Nanobody designs against a Pasteurellaceae DUF721 domain-containing protein

Target sequence: MKNNTIKNISDILESSSLSRIVLRANELNSIDKKLQHLLPTEYLGCYRLINLVNNQLVFEVQNATVYRSLQLNQLQLLKLIQCQFPDILQLKFKINPNFQSTK

Starting nanobody, numbered sequentially along the chain: QVQLVESGGGLVQPGGSLRLSCAASGFSLRTASSSWVRQAPGEGFEWVSSINSRGDTLDGDSAKGRFTTSRDDAKNTLYLQMSNLQPEDTGVYYCATFHPVGPGLGPLSWGQGTQVTVSS

Modelled complex:
Amino acid sequence: MKNNTIKNISDILESSSLSRIVLRANELNSIDKKLQHLLPTEYLGCYRLINLVNNQLVFEVQNATVYRSLQLNQLQLLKLIQCQFPDILQLKFKINPNFQSTK
Amino acid sequence: QVQLVESGGGLVQPGGSLRLSCAASGFSLRTASSSWVRQAPGEGFEWVSSINSRGDTLDGDSAKGRFTTSRDDAKNTLYLQMSNLQPEDTGVYYCATFHPVGPGLGPLSWGQGTQVTVSS
Repeated sequence: MKNNTIKNISDILESSSLSRIVLRANELNSIDKKLQHLLPTEYLGCYRLINLVNNQLVFEVQNATVYRSLQLNQLQLLKLIQCQFPDILQLKFKINPNFQSTK
Repeated sequence: QVQLVESGGGLVQPGGSLRLSCAASGFSLRTASSSWVRQAPGEGFEWVSSINSRGDTLDGDSAKGRFTTSRDDAKNTLYLQMSNLQPEDTGVYYCATFHPVGPGLGPLSWGQGTQVTVSS
């Protein structure tokens, strides 16, 4: 379960908690930006980066075809990601049957 | 039979310039996302830059301000224009590409590399 929800204003105003939330969001955004340049443009609407947990990068994917394509390329994709983000050790892909590309 | 062939490496003095080429065959670079990576002696791979199918580039920290990535779709060739080269830029430079194969994603393609040596 991704924990990106801020529950109340007191939690937001606590500087240590806010700093960790901002650092986490920036890290995921940086990885997502690199992914958008590693994969063909047609794939940008077919997956969503949803979390980084225990050095594992978690993706939600549109369907089984996208899942299979990314799974088959998992090791090489991880190698390219690690060129900039060496602490990422594993990729995980989950199919979401209700996945909708945003219009 | 997908093939990527890098060229244009060589020996240059610090402050010099080189243009690397990566000629692709068996697929169109226009549909692909391509990256330059390098490996210094005894070190791991370092990402230099990427260019997506729309032609948008993203540069690594080592490339900003000094290197320019481009693509010539008519020649199916990727370029890396390097300027103000320093000894730290010494290494083997590879192009690496993901391209579509039908509805799926083909395996990562990459070449044998081209040597760049910056020495004084």

All structures and binding effects described here are predicted by computation, and none has been measured.

The first variant makes the change G104L in CDR3, and it outperforms the starting nanobody in silico. The glycine only grazes target Y43 and S69. The leucine is also in light contact with these and reaches target T65, while binder P100 gains packing on target E42. A larger nonpolar side chain may help the loop settle against this surface. The variant becomes the working design.

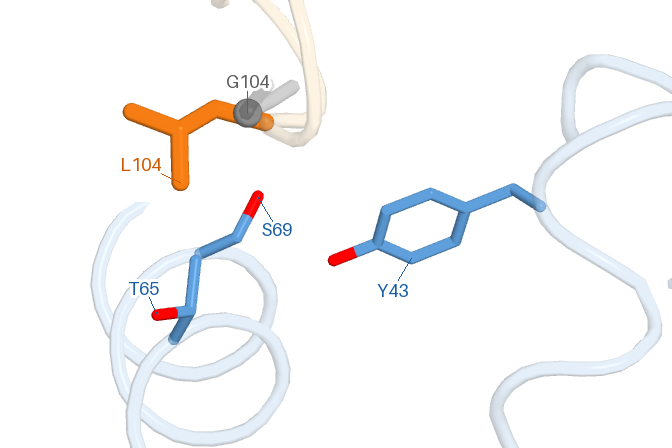
G104L beside target Y43, T65 and S69, with the old residue in gray, the new one in orange and the target's residues in blue. In every panel, a dashed line is a polar contact in that particular model; the text goes by what most predictions agree on, which may be fewer bonds.

Combining S33L in CDR1 with N52L and L58Q in CDR2 has a strongly negative predicted effect. In the working design, S33 packs on target L38 and L39 and hydrogen-bonds to the L39 backbone, N52 rests on target H37, and L58 lies against target K33, K34 and H37. The variant has no reliable pose. Leucine cannot make the serine's hydrogen bond, which is one possible cause, but none of the changes is tested alone.

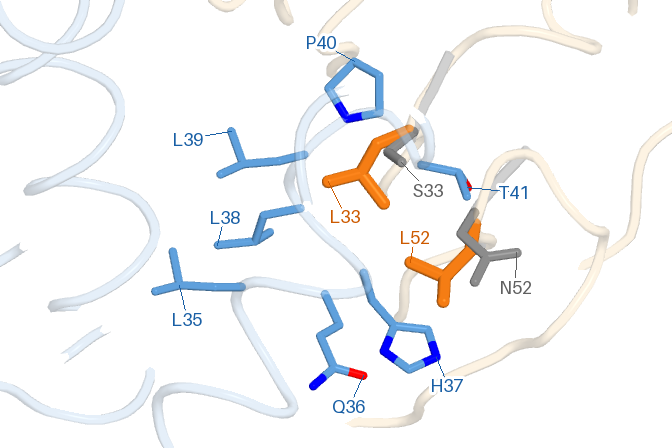
S33L and N52L laid onto the earlier pose, near target H37, L38, L39 and T41.

With L108I in CDR3, computed binding goes down. The leucine packs on target Q76 and L80. The isoleucine keeps both, adds target L77 and makes a backbone hydrogen bond to target N73, as does binder G106. However, binder L105 loses its hold on N73 and binder F98 leaves L80. Branching close to the backbone may rearrange the loop at its neighbors' expense, and L108 stays for now.

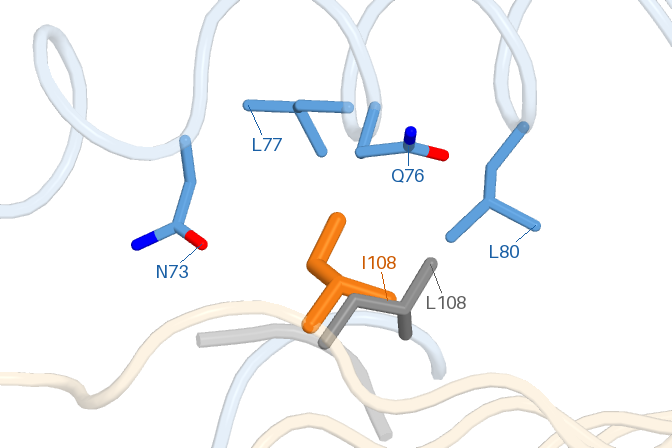
L108I with target N73, Q76, L77 and L80.

A variant carrying S33Y in CDR1 and F98G and H99L in CDR3 is heavily disfavored by the calculation, which cannot place it with confidence. H99 only brushes target P40, but F98 packs among target L39, P40, N73, L77 and L80. Glycine removes the ring from this largely hydrophobic patch, while tyrosine puts a bulky ring where S33 bonds to the target backbone. Either could plausibly undo the interface.

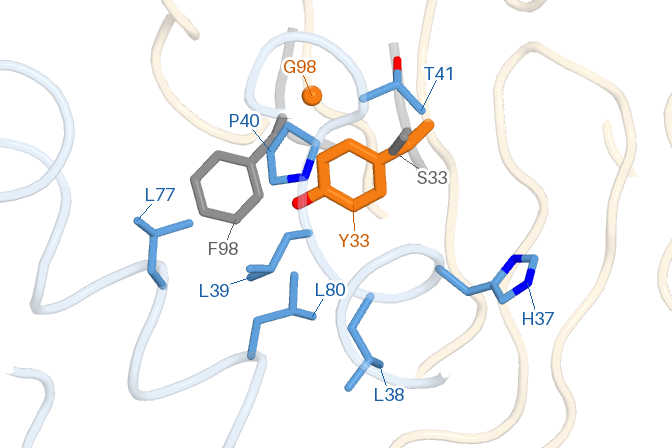
S33Y and F98G with target L38, L39, P40, L77 and L80.

The CDR2 pair S50T and S53Q is far inferior by the score, and again no dependable pose emerges. S50 normally sits against target H37, and S53 hydrogen-bonds to target T41. Both replacements are polar but larger, so size may matter more here than simply keeping a hydrogen-bonding group. Their separate effects are unknown.

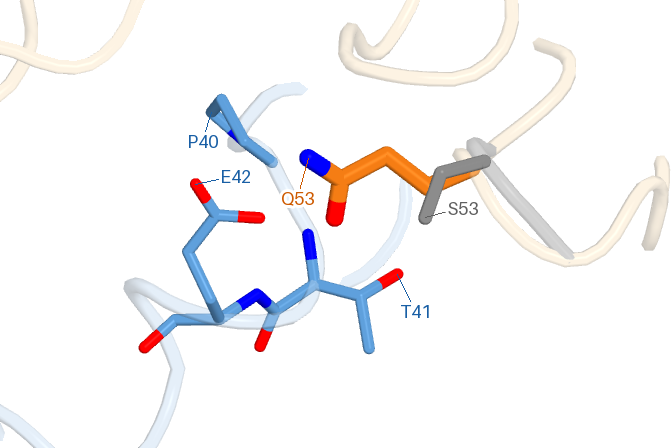
S53Q laid onto the earlier pose, beside target P40, T41 and E42.

L58S in CDR2 together with P107Q in CDR3 sends computed binding sharply up. The serine keeps target H37 but gives up the leucine's packing on target K33 and K34. Position 107 only skims target N73 with either residue. The gains appear in the framework, where binder V37 and F45 now pack on target C83 and binder W47 forms a backbone-to-backbone hydrogen bond with it. Some packing by binder S33, N52 and F98 is lost. A smaller residue at 58, or a loop freed of its proline, may let the framework seat more closely. Both changes enter the working design.

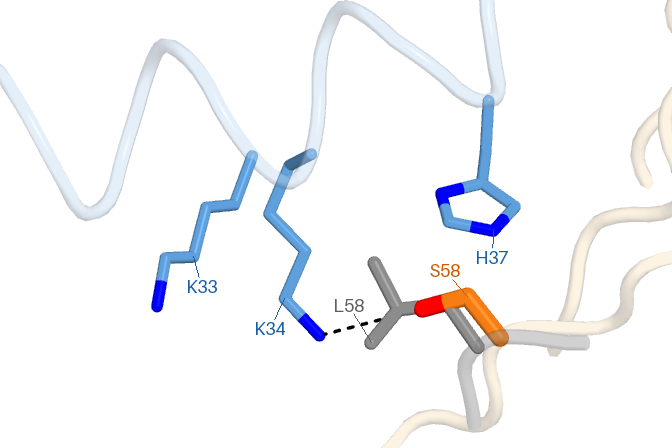
L58S with target K33, K34 and H37.

Pairing N52R with L108I underperforms in silico. Binder N52 now lies against target T41, and the arginine moves to target Q36 and H37. The isoleucine keeps the leucine's contacts with target N73, Q76 and L77 and adds L80, while framework W110 loses target Q76. A long, charged side chain may suit position 52 poorly, but L108I has already been unfavorable alone, so the cause is unclear. Neither is kept.

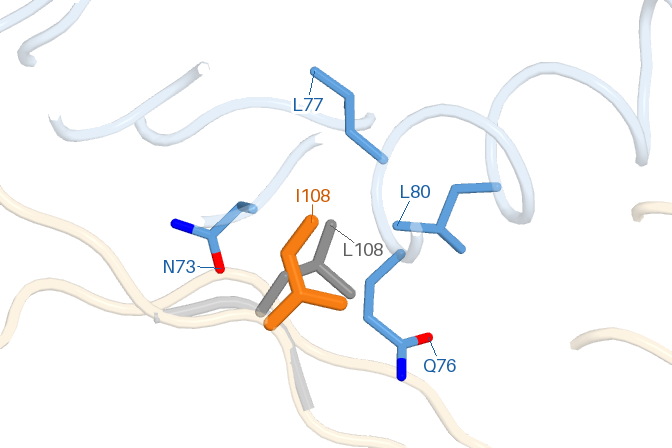
L108I among target N73, Q76, L77 and L80.

When N52R is instead joined by S35I in CDR1, the predicted effect is also negative. The isoleucine turns the serine's faint contact with target L38 and L80 into real packing, and the arginine lies on target H37 and T41. Framework W47, though, shifts toward H37 and L38 and loses target C83 and Q84, including the backbone hydrogen bond. That loss may outweigh the new packing. Both variants with arginine at 52 fall short, although neither isolates it.

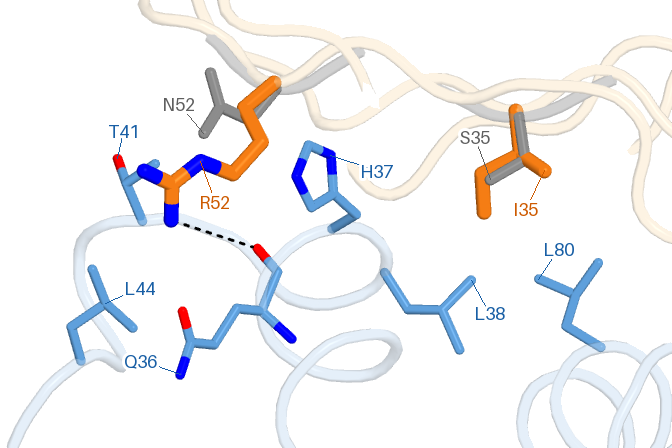
N52R and S35I with target H37, L38, T41 and L80.

On its own, S53L is inferior by the score. The serine's hydrogen bond to target T41 gives way to plain packing, and binder N52 loses its contact with the same threonine. Binder L108 picks up target L80, evidently without making up the difference. A small hydroxyl seems a better partner for T41 than a hydrophobic group, so S53 remains.

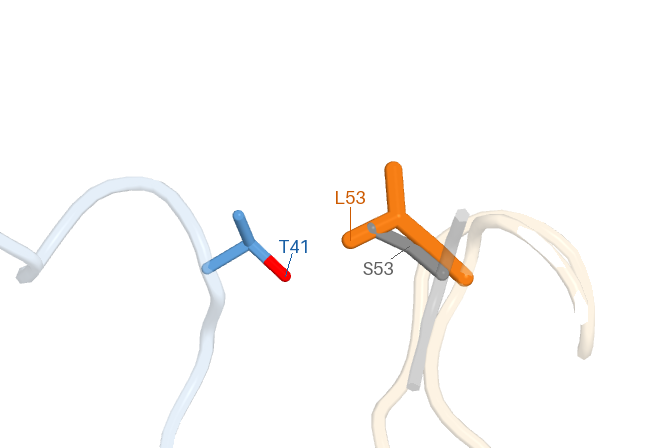
S53L beside target T41.

The combination of S35I, S50A and L108I is favored by the calculation. I35 packs on target L38, A50 eases away from target H37, and I108 adds target L80 to the leucine's contacts. Framework W47 gains L38 and this time keeps target C83, and the backbone of binder D59 hydrogen-bonds to target K34. Binder F45 loses C83 and binder W110 loses packing on target Q76. S35I and L108I have both appeared in weaker variants, so their value seems to depend on context. Alanine at 50 may make room for the others, but that is not tested separately. All three join the working design.

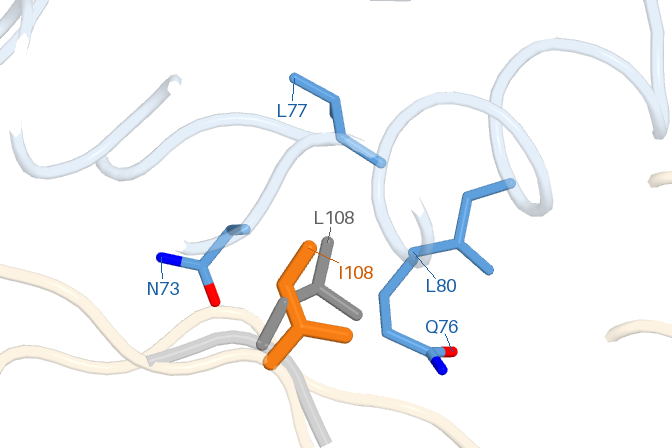
L108I against target N73, Q76, L77 and L80.

Making R54G and S58A in CDR2 while reverting 108 with I108L brings computed binding down steeply. R54 has only marginal contact with target T41 and L44, and leucine at 108 touches the same residues as isoleucine. The clearer losses are the hydrogen bond that S58 now makes to target K34, which alanine cannot form, and the links from binder W47 to the target C83 backbone and Q84. These may account for the drop, though no single change can be blamed.

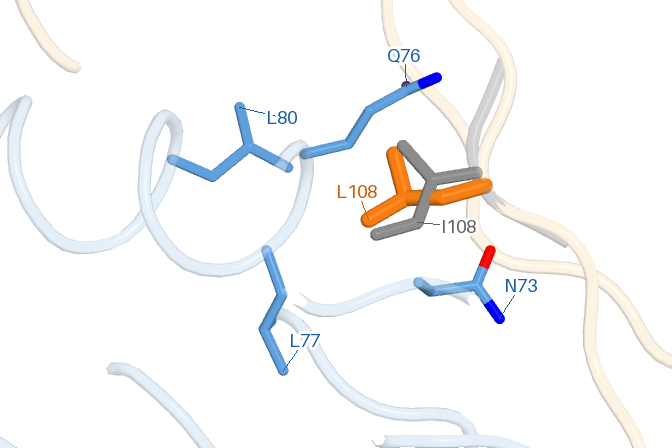
I108L with target N73, Q76, L77 and L80.

D56S with S58I, both in CDR2, is about level with the working design by the score. S56 hydrogen-bonds to target H37, which the aspartate only grazes. I58 packs on target K33, K34 and H37, but the bonds to K34 from binder S58 and D59 disappear. Gains and losses may cancel, which suggests that serine is not the only workable residue at 58. The working design is unchanged.

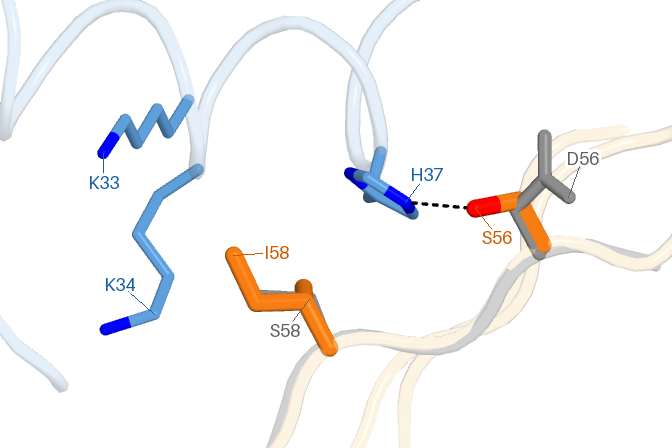
S58I and D56S near target K33, K34 and H37.

Shortening a CDR3 side chain with L104V is disfavored by the calculation. By this stage L104 packs on target E42, Y43, T65 and V66, and its backbone hydrogen-bonds to E42 and Y43. Valine retains only the packing on T65. Since leucine also outperforms glycine in silico, its reach probably helps hold this part of the loop in place, and it stays.

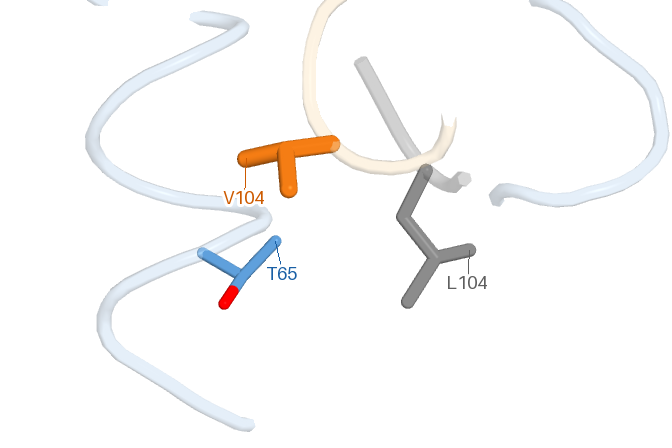
L104V near target T65, with the old binder laid onto the new pose.

For L105F and Q107K in CDR3, the predicted effect is roughly neutral. The leucine packs on target S69, while the phenylalanine spreads over target T65, R68, S69 and L72. Lysine at 107 stays as marginal to target N73 as glutamine. The wider contact brings no net benefit in this pairing, and the variant is not adopted.

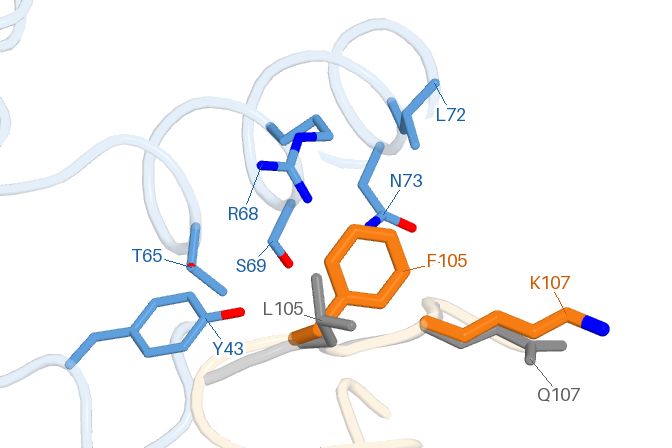
L105F and Q107K with target T65, R68, S69, L72 and N73.

The single change Q107L underperforms badly in silico, leaving no trustworthy pose. The glutamine hardly meets target N73, so lost contacts do not explain the result. Proline, glutamine and lysine are all compatible with a defined complex, and leucine may alter the shape the loop prefers. Q107 is retained.

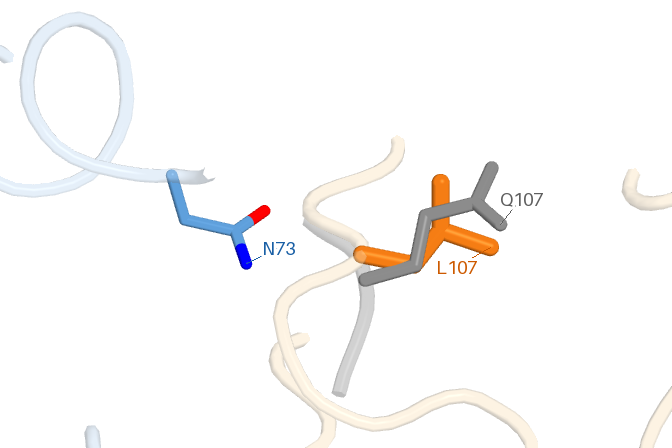
Q107L laid onto the earlier pose, near target N73.

I51H in CDR2 leaves computed binding about where it was. The isoleucine just brushes target H37, and the histidine makes no consistent contact with the target. This side chain appears to contribute little to the interface, and the working design keeps I51.

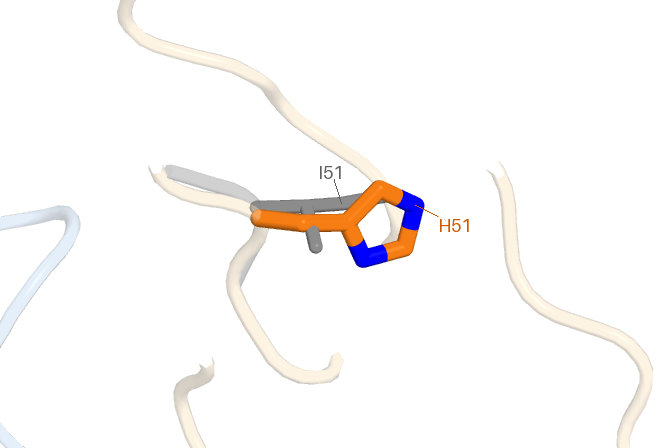
I51H, with no target residue close enough to be drawn.

The predicted effect of P100E in CDR3 is strongly negative. The proline has only slight contact with target E42. The glutamate forms a salt bridge with target R20, but in a different pose, so this is not an addition to the existing interface. Losing the proline's rigidity, or bringing a negative charge near E42, could disfavor the original arrangement. P100 stays.

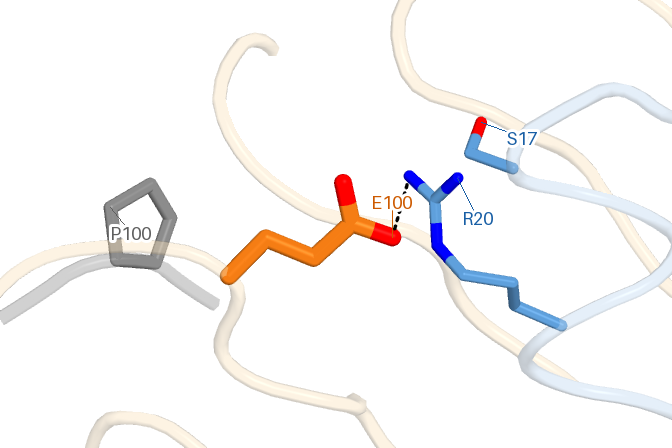
P100E near target S17 and R20, with the old binder laid onto the new pose.

A variant with D56R and D59E in CDR2 and P103N in CDR3 is far inferior by the score. Position 56 remains at the fringe of target H37, and E59 keeps the backbone hydrogen bond to target K34. N103 still skims target T65 but no longer E42, and binder L104 loses its backbone bond to E42. These differences are small for so large a drop. The proline may brace the loop around L104, but the charge reversal at 56 could also contribute.

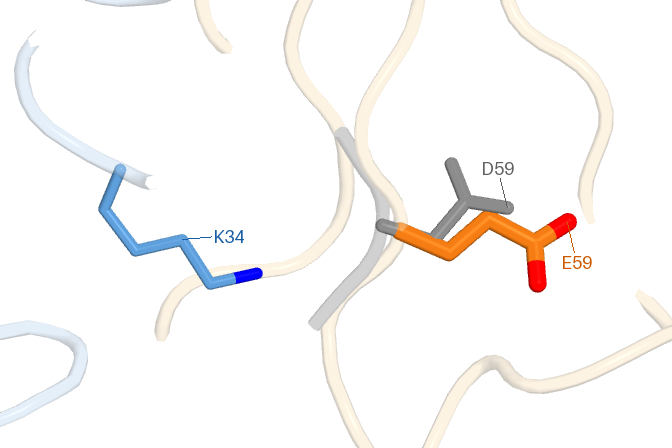
D59E beside target K34.

The best design overall carries S35I, S50A, L58S, G104L, P107Q and L108I. It far outperforms the starting nanobody in silico, and its interface is predicted with confidence.

Final sequence: QVQLVESGGGLVQPGGSLRLSCAASGFSLRTASSIWVRQAPGEGFEWVSAINSRGDTSDGDSAKGRFTTSRDDAKNTLYLQMSNLQPEDTGVYYCATFHPVGPLLGQISWGQGTQVTVSS

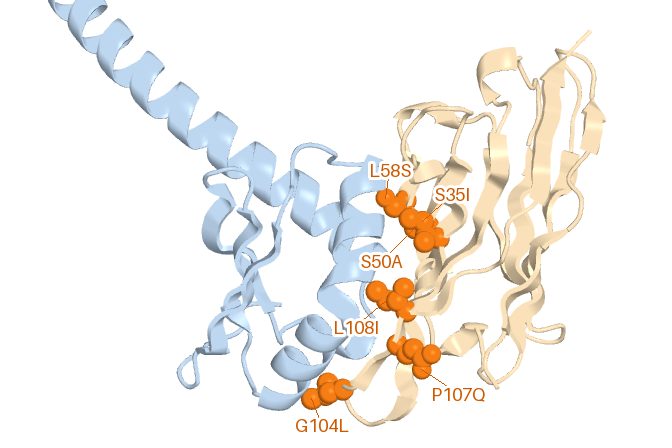
The final complex, with the target in pale blue, the binder in pale orange and the side chains that differ from the start as orange spheres.

The predictions favor a binder that covers the target's hydrophobic surface with CDR1, CDR3 and framework together. Binder I35 and W47 meet target L38, aromatic F98 sits on target L39, P40, L70 and N73, and I108 covers target N73, Q76, L77 and L80, although isoleucine at 35 and 108 is favored only in combination with A50. Position 104 needs a nonpolar side chain with leucine's reach across target E42, Y43, T65 and V66. In the framework, V37 and W47 hold target C83, while F45 and W110 lie on target K79. Both variants reported to lose the backbone bond between W47 and C83 are disfavored.

Around that packing, the predictions favor small polar residues: binder S33 bonding to the target L39 backbone, S53 to target T41 and, less strictly, S58 to target K34. The backbones of binder G106 and I108 add hydrogen bonds to target N73. The calculation argues directly against leucine at 53 or 107, valine at 104 and glutamate at 100. On evidence from combined changes only, it also discourages bulk at 33, arginine at 52, and removing F98 or P103. Extra contacts do not reliably raise predicted binding, and CDR3 residues with little target contact, such as P100 and Q107, can still be costly to replace.